# Antibody mutations against the phosphocarrier protein HPr

The target is HPr from Bacillota: MQQFFYTVKDENGLHARPAGLLTQCAKACSSDIRIVKGEKSADAKRLFSVMALGVAVRDEIAFQIEGPDEEADCAKLKSFCEENF

The starting binder is an antibody Fv: VH: DVQLQESGPSLVKPSQTLSLTCSVTGDAVDDDSWSWIRKFPGNRLEYMGYVSSNGNILYNPSLKSRISITRDTSKNQYYLDLNSVTTEDTATYYCANSPIPYWGQGTLVTVSA VL: DIVLTQSPATLSVTPGNSVSLSCRASQSISNLLHWYQQKSHESPRLLIKFATRLASGIPSRFSGSGSGTDFTLSINSVETEDFGMYFCQQVKGALRTFGGGTKLEIK

The predicted pose of the binder on its target:
Amino acid sequence: MQQFFYTVKDENGLHARPAGLLTQCAKACSSDIRIVKGEKSADAKRLFSVMALGVAVRDEIAFQIEGPDEEADCAKLKSFCEENF
Amino acid sequence: DVQLQESGPSLVKPSQTLSLTCSVTGDAVDDDSWSWIRKFPGNRLEYMGYVSSNGNILYNPSLKSRISITRDTSKNQYYLDLNSVTTEDTATYYCANSPIPYWGQGTLVTVSA
Amino acid sequence: DIVLTQSPATLSVTPGNSVSLSCRASQSISNLLHWYQQKSHESPRLLIKFATRLASGIPSRFSGSGSGTDFTLSINSVETEDFGMYFCQQVKGALRTFGGGTKLEIK
Repeated sequence: MQQFFYTVKDENGLHARPAGLLTQCAKACSSDIRIVKGEKSADAKRLFSVMALGVAVRDEIAFQIEGPDEEADCAKLKSFCEENF
Repeated sequence: DVQLQESGPSLVKPSQTLSLTCSVTGDAVDDDSWSWIRKFPGNRLEYMGYVSSNGNILYNPSLKSRISITRDTSKNQYYLDLNSVTTEDTATYYCANSPIPYWGQGTLVTVSA
Repeated sequence: DIVLTQSPATLSVTPGNSVSLSCRASQSISNLLHWYQQKSHESPRLLIKFATRLASGIPSRFSGSGSGTDFTLSINSVETEDFGMYFCQQVKGALRTFGGGTKLEIK
């Protein structure tokens, strides 16, 4: 498993547009990707599950990436987060 | 809340396949990953593997040739098949969800002739 | 494989005293470690996730510390309901191994 933490910088949080872009990025990955906020988690490949997390600006979330390509997928997701929210 | 219940035989003969069912109620199973864990006599815990909502599967390498984990989302059920069992497979078997594991009650499976 | 060594195997304590339980990993696992409690005839209960984060519904007398290879579960002012087995689990490797456990018992 690869894991990284990210603090959301987008003032509107992980709303529909960045959540949609994140879900597209996650679907291109072969790994299982989960987003964890406190006690809640969501499959990053499922848009409505991601939005249901209610991620706001300055929330810290964790990405948990697992699979044969987990290292490459982790790097892709880190870059995506920094570029998009 | 999630509730998990293991079911299956309590006694299996050597060389047979151990088959267990995990029935899940409460939360939607499509968003979670589901694991099988076993506890041997003497309190040793072993992670067996999982199936994810995307259909990805992870098996403990020590079980890789013998284990199969599958799901039926229409029944909200998860299955463990462990082939070619020996007396060393005698354990309490648990299903659990991920990443925040709630565990089932566990079911004792004894492998003996 | 990542081996987790828990110590001591058994810890006797009088209720009201504080204790610390150790889990040591054979290689660095960053913060990818969970702590569980298992009482007799019960399923394991998640106490601490990711080494330091208190799980929902767990009393604040439980805390976790450490990263890398050395991890500690602390119980401040042990209560009679706290007696039982305590396990650590690493989730860095695919194997997701458990420690051998520490039995917490009344002195």

The site spans HPr's strands and nearby loops, mixing acidic residues (Asp32, Glu39, Glu66), basic ones (Arg34, Arg46) and nonpolar ones (Met1, Val36). All structures and binding effects described here are predicted by computation rather than measured in a laboratory.

Antibody residues are marked HC (heavy chain) or LC (light chain), and unmarked residues belong to HPr. Numbering runs sequentially along each chain. Each candidate is built on the reference, the best design so far, and compared with it.

## 1. HC D30E

Q: What does HC D30E, a longer acid in CDR-H1, do?

A: Predicted binding is reduced. Neither this candidate nor the starting design can be placed reliably on HPr, so contacts offer no explanation.

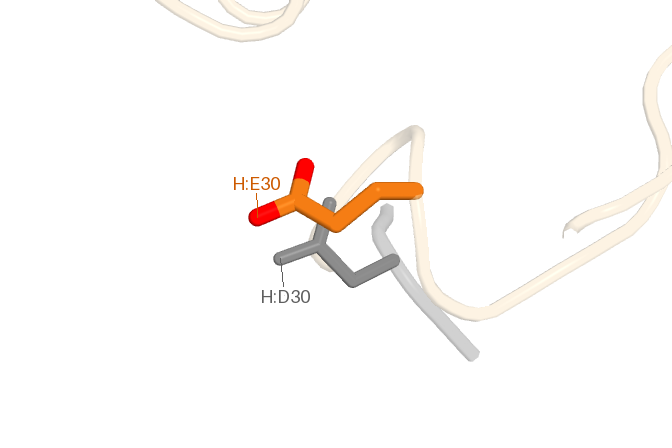
HC D30E is overlaid with the old side chain gray and the new one orange; HPr residues, blue in other close-ups, are too distant to draw. The close-ups each come from a single predicted structure, whose polar contacts are dashed; the discussion ignores those that don't recur across predictions.

## 2. HC S98Y and LC N31Y

Q: How do two tyrosines fare, HC S98Y in CDR-H3 and LC N31Y in CDR-L1?

A: The pair is predicted to be harmful. Both mutations put rings in place of small polar groups, but the pose remains uncertain and neither can be blamed individually.

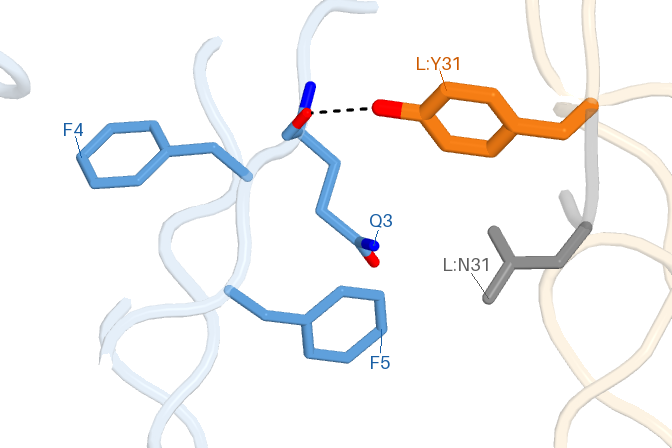
LC N31Y is shown with HPr Gln3, Phe4 and Phe5.

## 3. LC F50L and LC K92F

Q: What follows from LC F50L in CDR-L2 with LC K92F in CDR-L3?

A: Together they reduce predicted binding. One removes a ring and the other trades a charge for one, with no dependable pose to interpret. The starting design remains the reference.

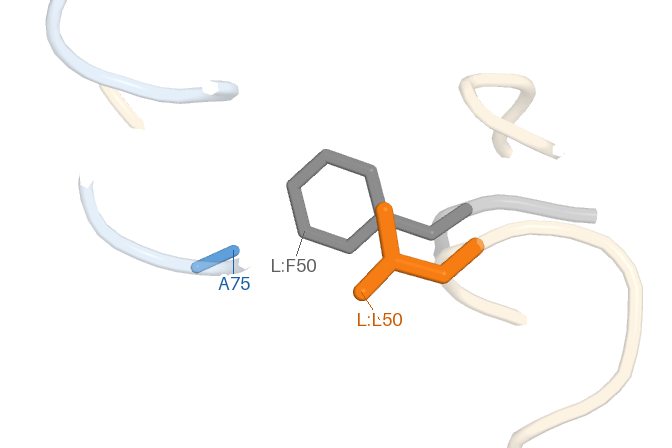
LC F50L is overlaid near HPr Ala75.

## 4. LC A94R

Q: What happens when LC A94R places arginine in CDR-L3?

A: Predicted binding is improved, and this candidate becomes the reference. The antibody now has a well-defined pose, with LC Arg94 lying against Glu66, Gly67 and Pro68. A long, positive side chain plausibly suits this acidic edge, reaching surface that alanine cannot.

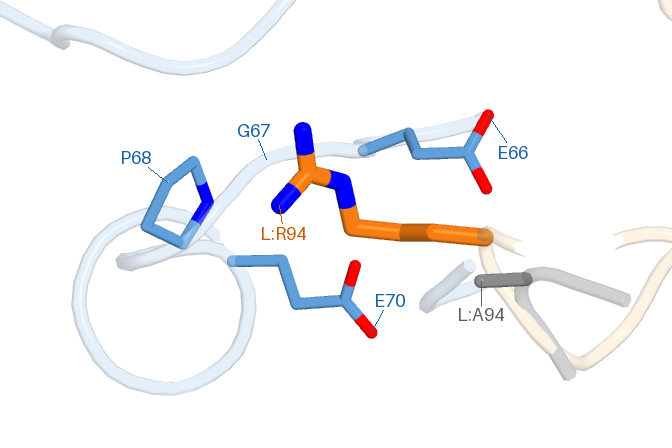
LC A94R is shown with HPr Glu66, Gly67, Pro68 and Glu70.

## 5. HC N54H and LC K49N

Q: How does HC N54H in CDR-H2 combine with the framework mutation LC K49N?

A: The combination is predicted to be harmful and is dropped. HC Asn54 hydrogen-bonds to Asp32, Lys45 and the backbone of Ser30 and Ser31. Histidine still touches Lys45 but bonds to Asp43 instead. LC Asn49 loses the lysine's salt bridge to Glu39, and LC Arg94 leaves Glu66. New packing elsewhere apparently fails to compensate, though either mutation could be responsible.

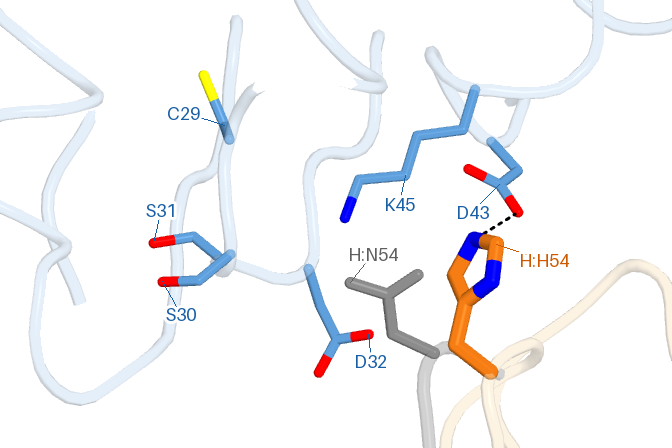
HC N54H is shown with HPr Ser30, Ser31, Asp32, Asp43 and Lys45.

## 6. LC K92L

Q: What does LC K92L, a nonpolar replacement in CDR-L3, do?

A: Predicted binding is greatly reduced, so lysine stays. LC Lys92 makes a backbone-to-backbone hydrogen bond with Met1, whereas with leucine the whole pose becomes uncertain. Leucine has the same backbone groups, so that bond alone does not explain the result.

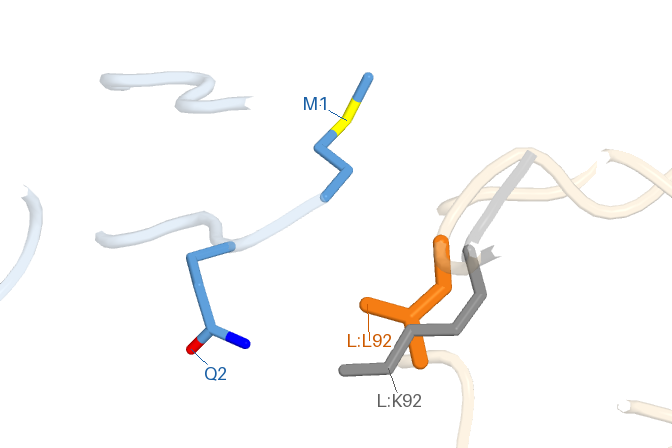
LC K92L is shown with HPr Met1 and Gln2.

## 7. HC P99F

Q: What comes of HC P99F, which puts an aromatic ring in CDR-H3?

A: It is predicted to be helpful and joins the reference. Proline only grazes Gln64, while phenylalanine rests against both Arg34 and Gln64, probably filling space along their long side chains. HC Tyr50 gains a hydrogen bond to Glu66, and LC Phe50 meets Gln3. The gain comes despite losing the salt bridge from LC Lys49 to Glu39.

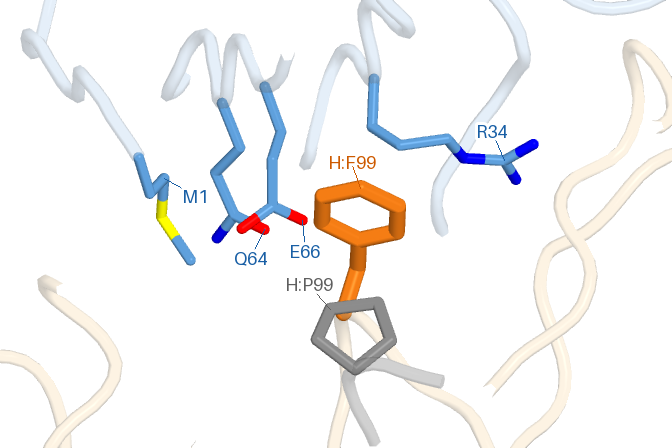
HC P99F is shown with HPr Met1, Arg34, Gln64 and Glu66.

## 8. HC D32V

Q: What happens when HC D32V removes a charge from CDR-H1?

A: Predicted binding is essentially unchanged, and the reference keeps aspartate. HC Asp32 lies against Arg34 and forms a salt bridge with it, while valine hardly reaches it. LC Phe50 gains contact with Met1, which may offset the loss.

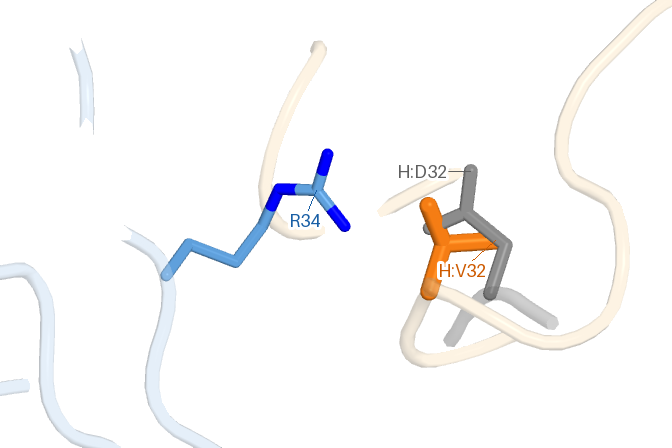
HC D32V is overlaid beside HPr Arg34.

## 9. HC S98R and LC L32Y

Q: How does HC S98R in CDR-H3 fare alongside LC L32Y in CDR-L1?

A: The pair improves predicted binding, and both are carried forward. HC Ser98 has no lasting contact, but arginine forms salt bridges with HPr Asp32 and Glu66. LC Tyr32 keeps leucine's contact with Met1, adds Gln2 and hydrogen-bonds to the Gln3 backbone. Meanwhile, HC Tyr50 lets go of Glu66. Both charge pairing and broader packing could contribute, and their shares cannot be separated.

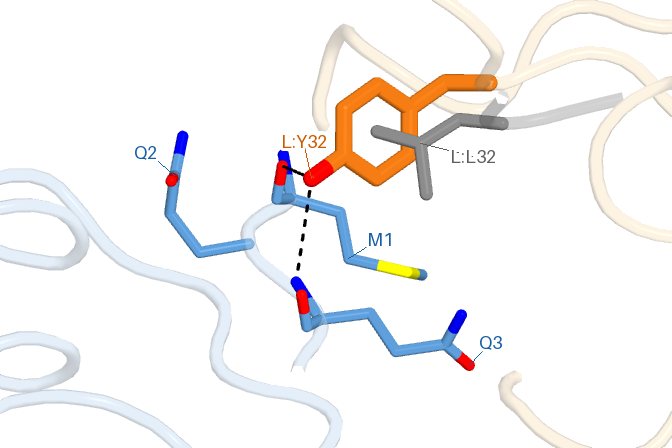
LC L32Y is shown with HPr Met1, Gln2 and Gln3.

## 10. HC D32N

Q: What follows when HC D32N turns a CDR-H1 acid into an amide?

A: Predicted binding is sharply reduced, and aspartate stays. A hydrogen bond replaces the salt bridge and packing with Arg34. HC Arg98 also loses HPr Asp32, and HC Tyr102 loses its bond to the Glu39 backbone. Since uncharged valine is tolerated in candidate 8, charge alone is an incomplete explanation. The cost may come from these wider losses in a different reference.

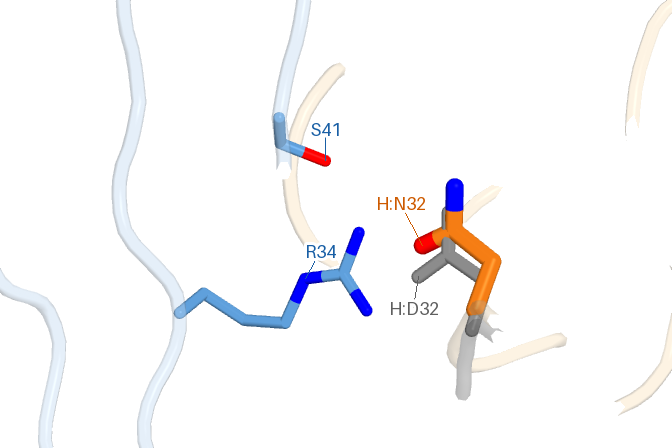
HC D32N is shown with HPr Arg34 and Ser41.

## 11. HC F99N

Q: What does HC F99N, a smaller polar residue in CDR-H3, do?

A: It is predicted to be very harmful and is not kept. In the current reference, HC Phe99 touches Met1, Arg34, Gln64 and Glu66, while asparagine retains only Arg34. HC Arg98 also loses HPr Asp32, and LC Arg94 loses Glu66. As with proline, the smaller residue seems unable to cover this patch.

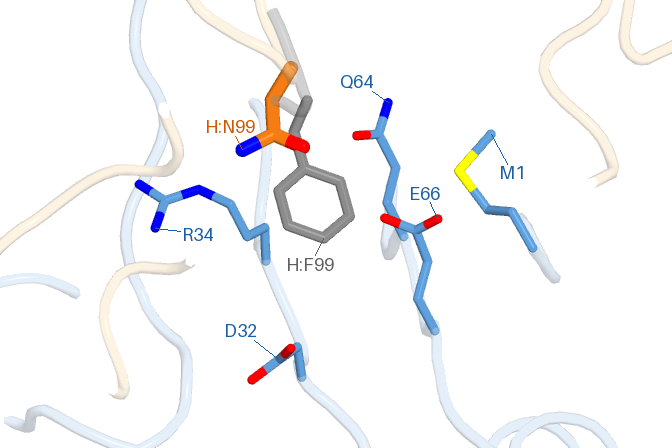
HC F99N is shown with HPr Met1, Asp32, Arg34, Gln64 and Glu66.

## 12. LC S56K

Q: What happens when LC S56K adds a positive charge to CDR-L2?

A: The mutation is predicted to be harmless but brings no clear gain, so serine stays. Serine touches Glu39 and hydrogen-bonds to it. Lysine keeps only the packing and forms no salt bridge, so a nearby opposite charge does not guarantee pairing.

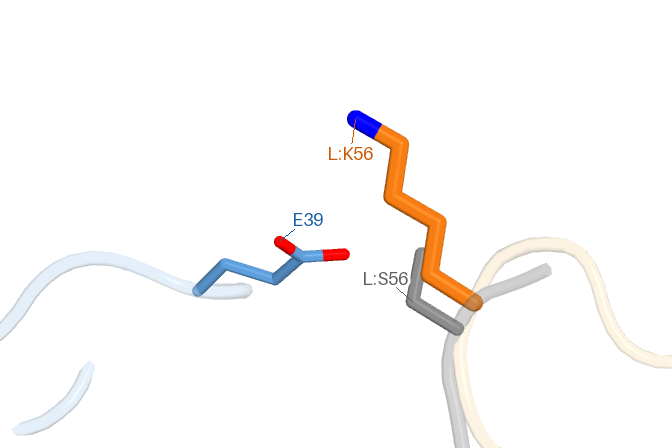
LC S56K is shown with HPr Glu39.

## 13. HC Y102N and LC R96Y

Q: What comes of HC Y102N in CDR-H3 with LC R96Y in CDR-L3?

A: Predicted binding is greatly reduced, and neither is retained. HC Asn102 lacks the tyrosine's hydrogen bond to the Glu39 backbone. LC Tyr96 touches Met1 but gives up arginine's salt bridge to Glu66, and HC Arg98 separates from HPr Asp32. The lost polar links probably matter, although neither mutation is tested alone.

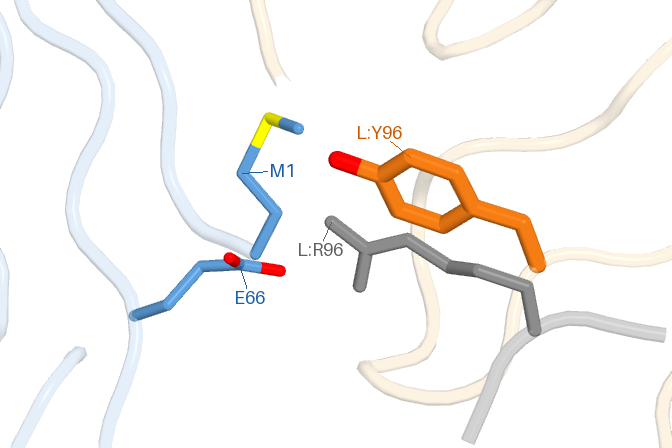
LC R96Y is shown with HPr Met1 and Glu66.

## 14. HC I100S

Q: How does HC I100S, which shortens a CDR-H3 side chain, fare?

A: It reduces predicted binding, so isoleucine stays. HC Ile100 sits against Val36 and Ser41, whereas serine only brushes Glu39 and Ser41. Nonpolar bulk appears useful for covering the hydrophobic Val36.

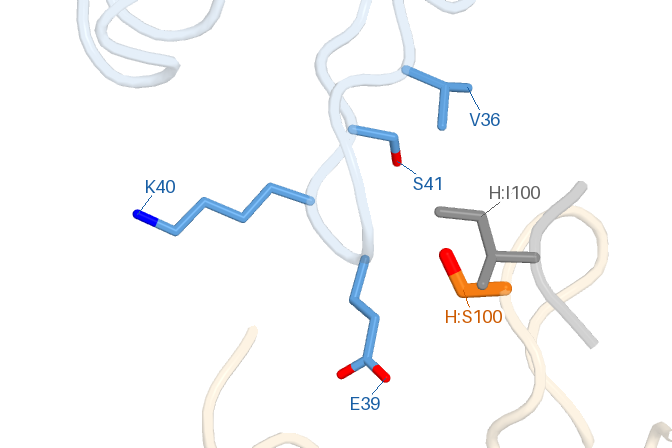
HC I100S is shown with HPr Val36, Glu39, Lys40 and Ser41.

## 15. HC N54S

Q: What does HC N54S, a shorter polar residue in CDR-H2, do?

A: Predicted binding is about unchanged, and the reference stands. In this reference HC Asn54 only skims HPr Asp32, Asp43 and Lys45, so probably little is lost when serine makes no stable contact.

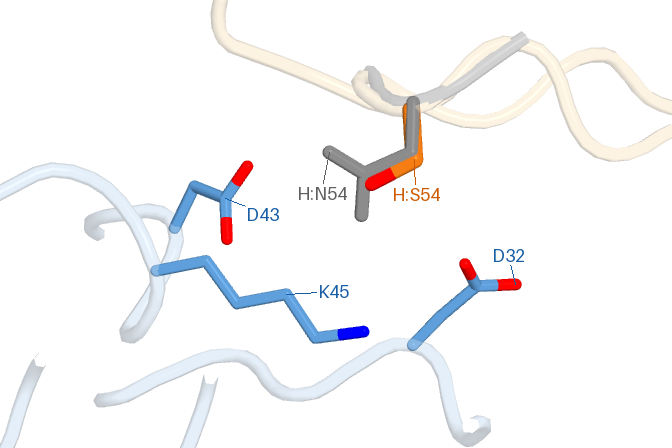
HC N54S is shown with HPr Asp32, Asp43 and Lys45.

## What the predictions favor

Candidate 9 is the best design, carrying LC A94R, HC P99F, HC S98R and LC L32Y. Its predicted binding is greatly improved over the start, with a confidently modelled interface.

Its sequence is: VH: DVQLQESGPSLVKPSQTLSLTCSVTGDAVDDDSWSWIRKFPGNRLEYMGYVSSNGNILYNPSLKSRISITRDTSKNQYYLDLNSVTTEDTATYYCANRFIPYWGQGTLVTVSA VL: DIVLTQSPATLSVTPGNSVSLSCRASQSISNYLHWYQQKSHESPRLLIKFATRLASGIPSRFSGSGSGTDFTLSINSVETEDFGMYFCQQVKGRLRTFGGGTKLEIK

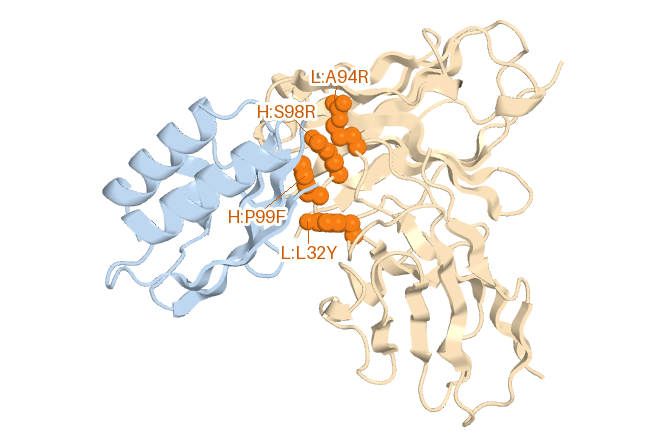
The final complex shows HPr in pale blue and the antibody in pale orange, with mutated side chains as orange spheres.

The predictions favor a bulky nonpolar center in CDR-H3: an aromatic ring at HC 99 against Arg34 and Gln64, and isoleucine at HC 100 against Val36. Around it, they favor arginines facing HPr Asp32 and Glu66. The evidence is direct for LC 94, but comes from paired mutations for HC 98 and LC 96. The same caution applies to the tyrosines at LC 32 and HC 102, which bond to HPr's backbone.

Aspartate at HC 32, facing Arg34, and lysine at LC 92 are best retained, while serine at HC 54 and lysine at LC 56 are tolerated. The predictions argue against small polar residues at HC 99 or HC 100, asparagine at HC 32, leucine at LC 92, and changes that pull HC Arg98 away from HPr Asp32.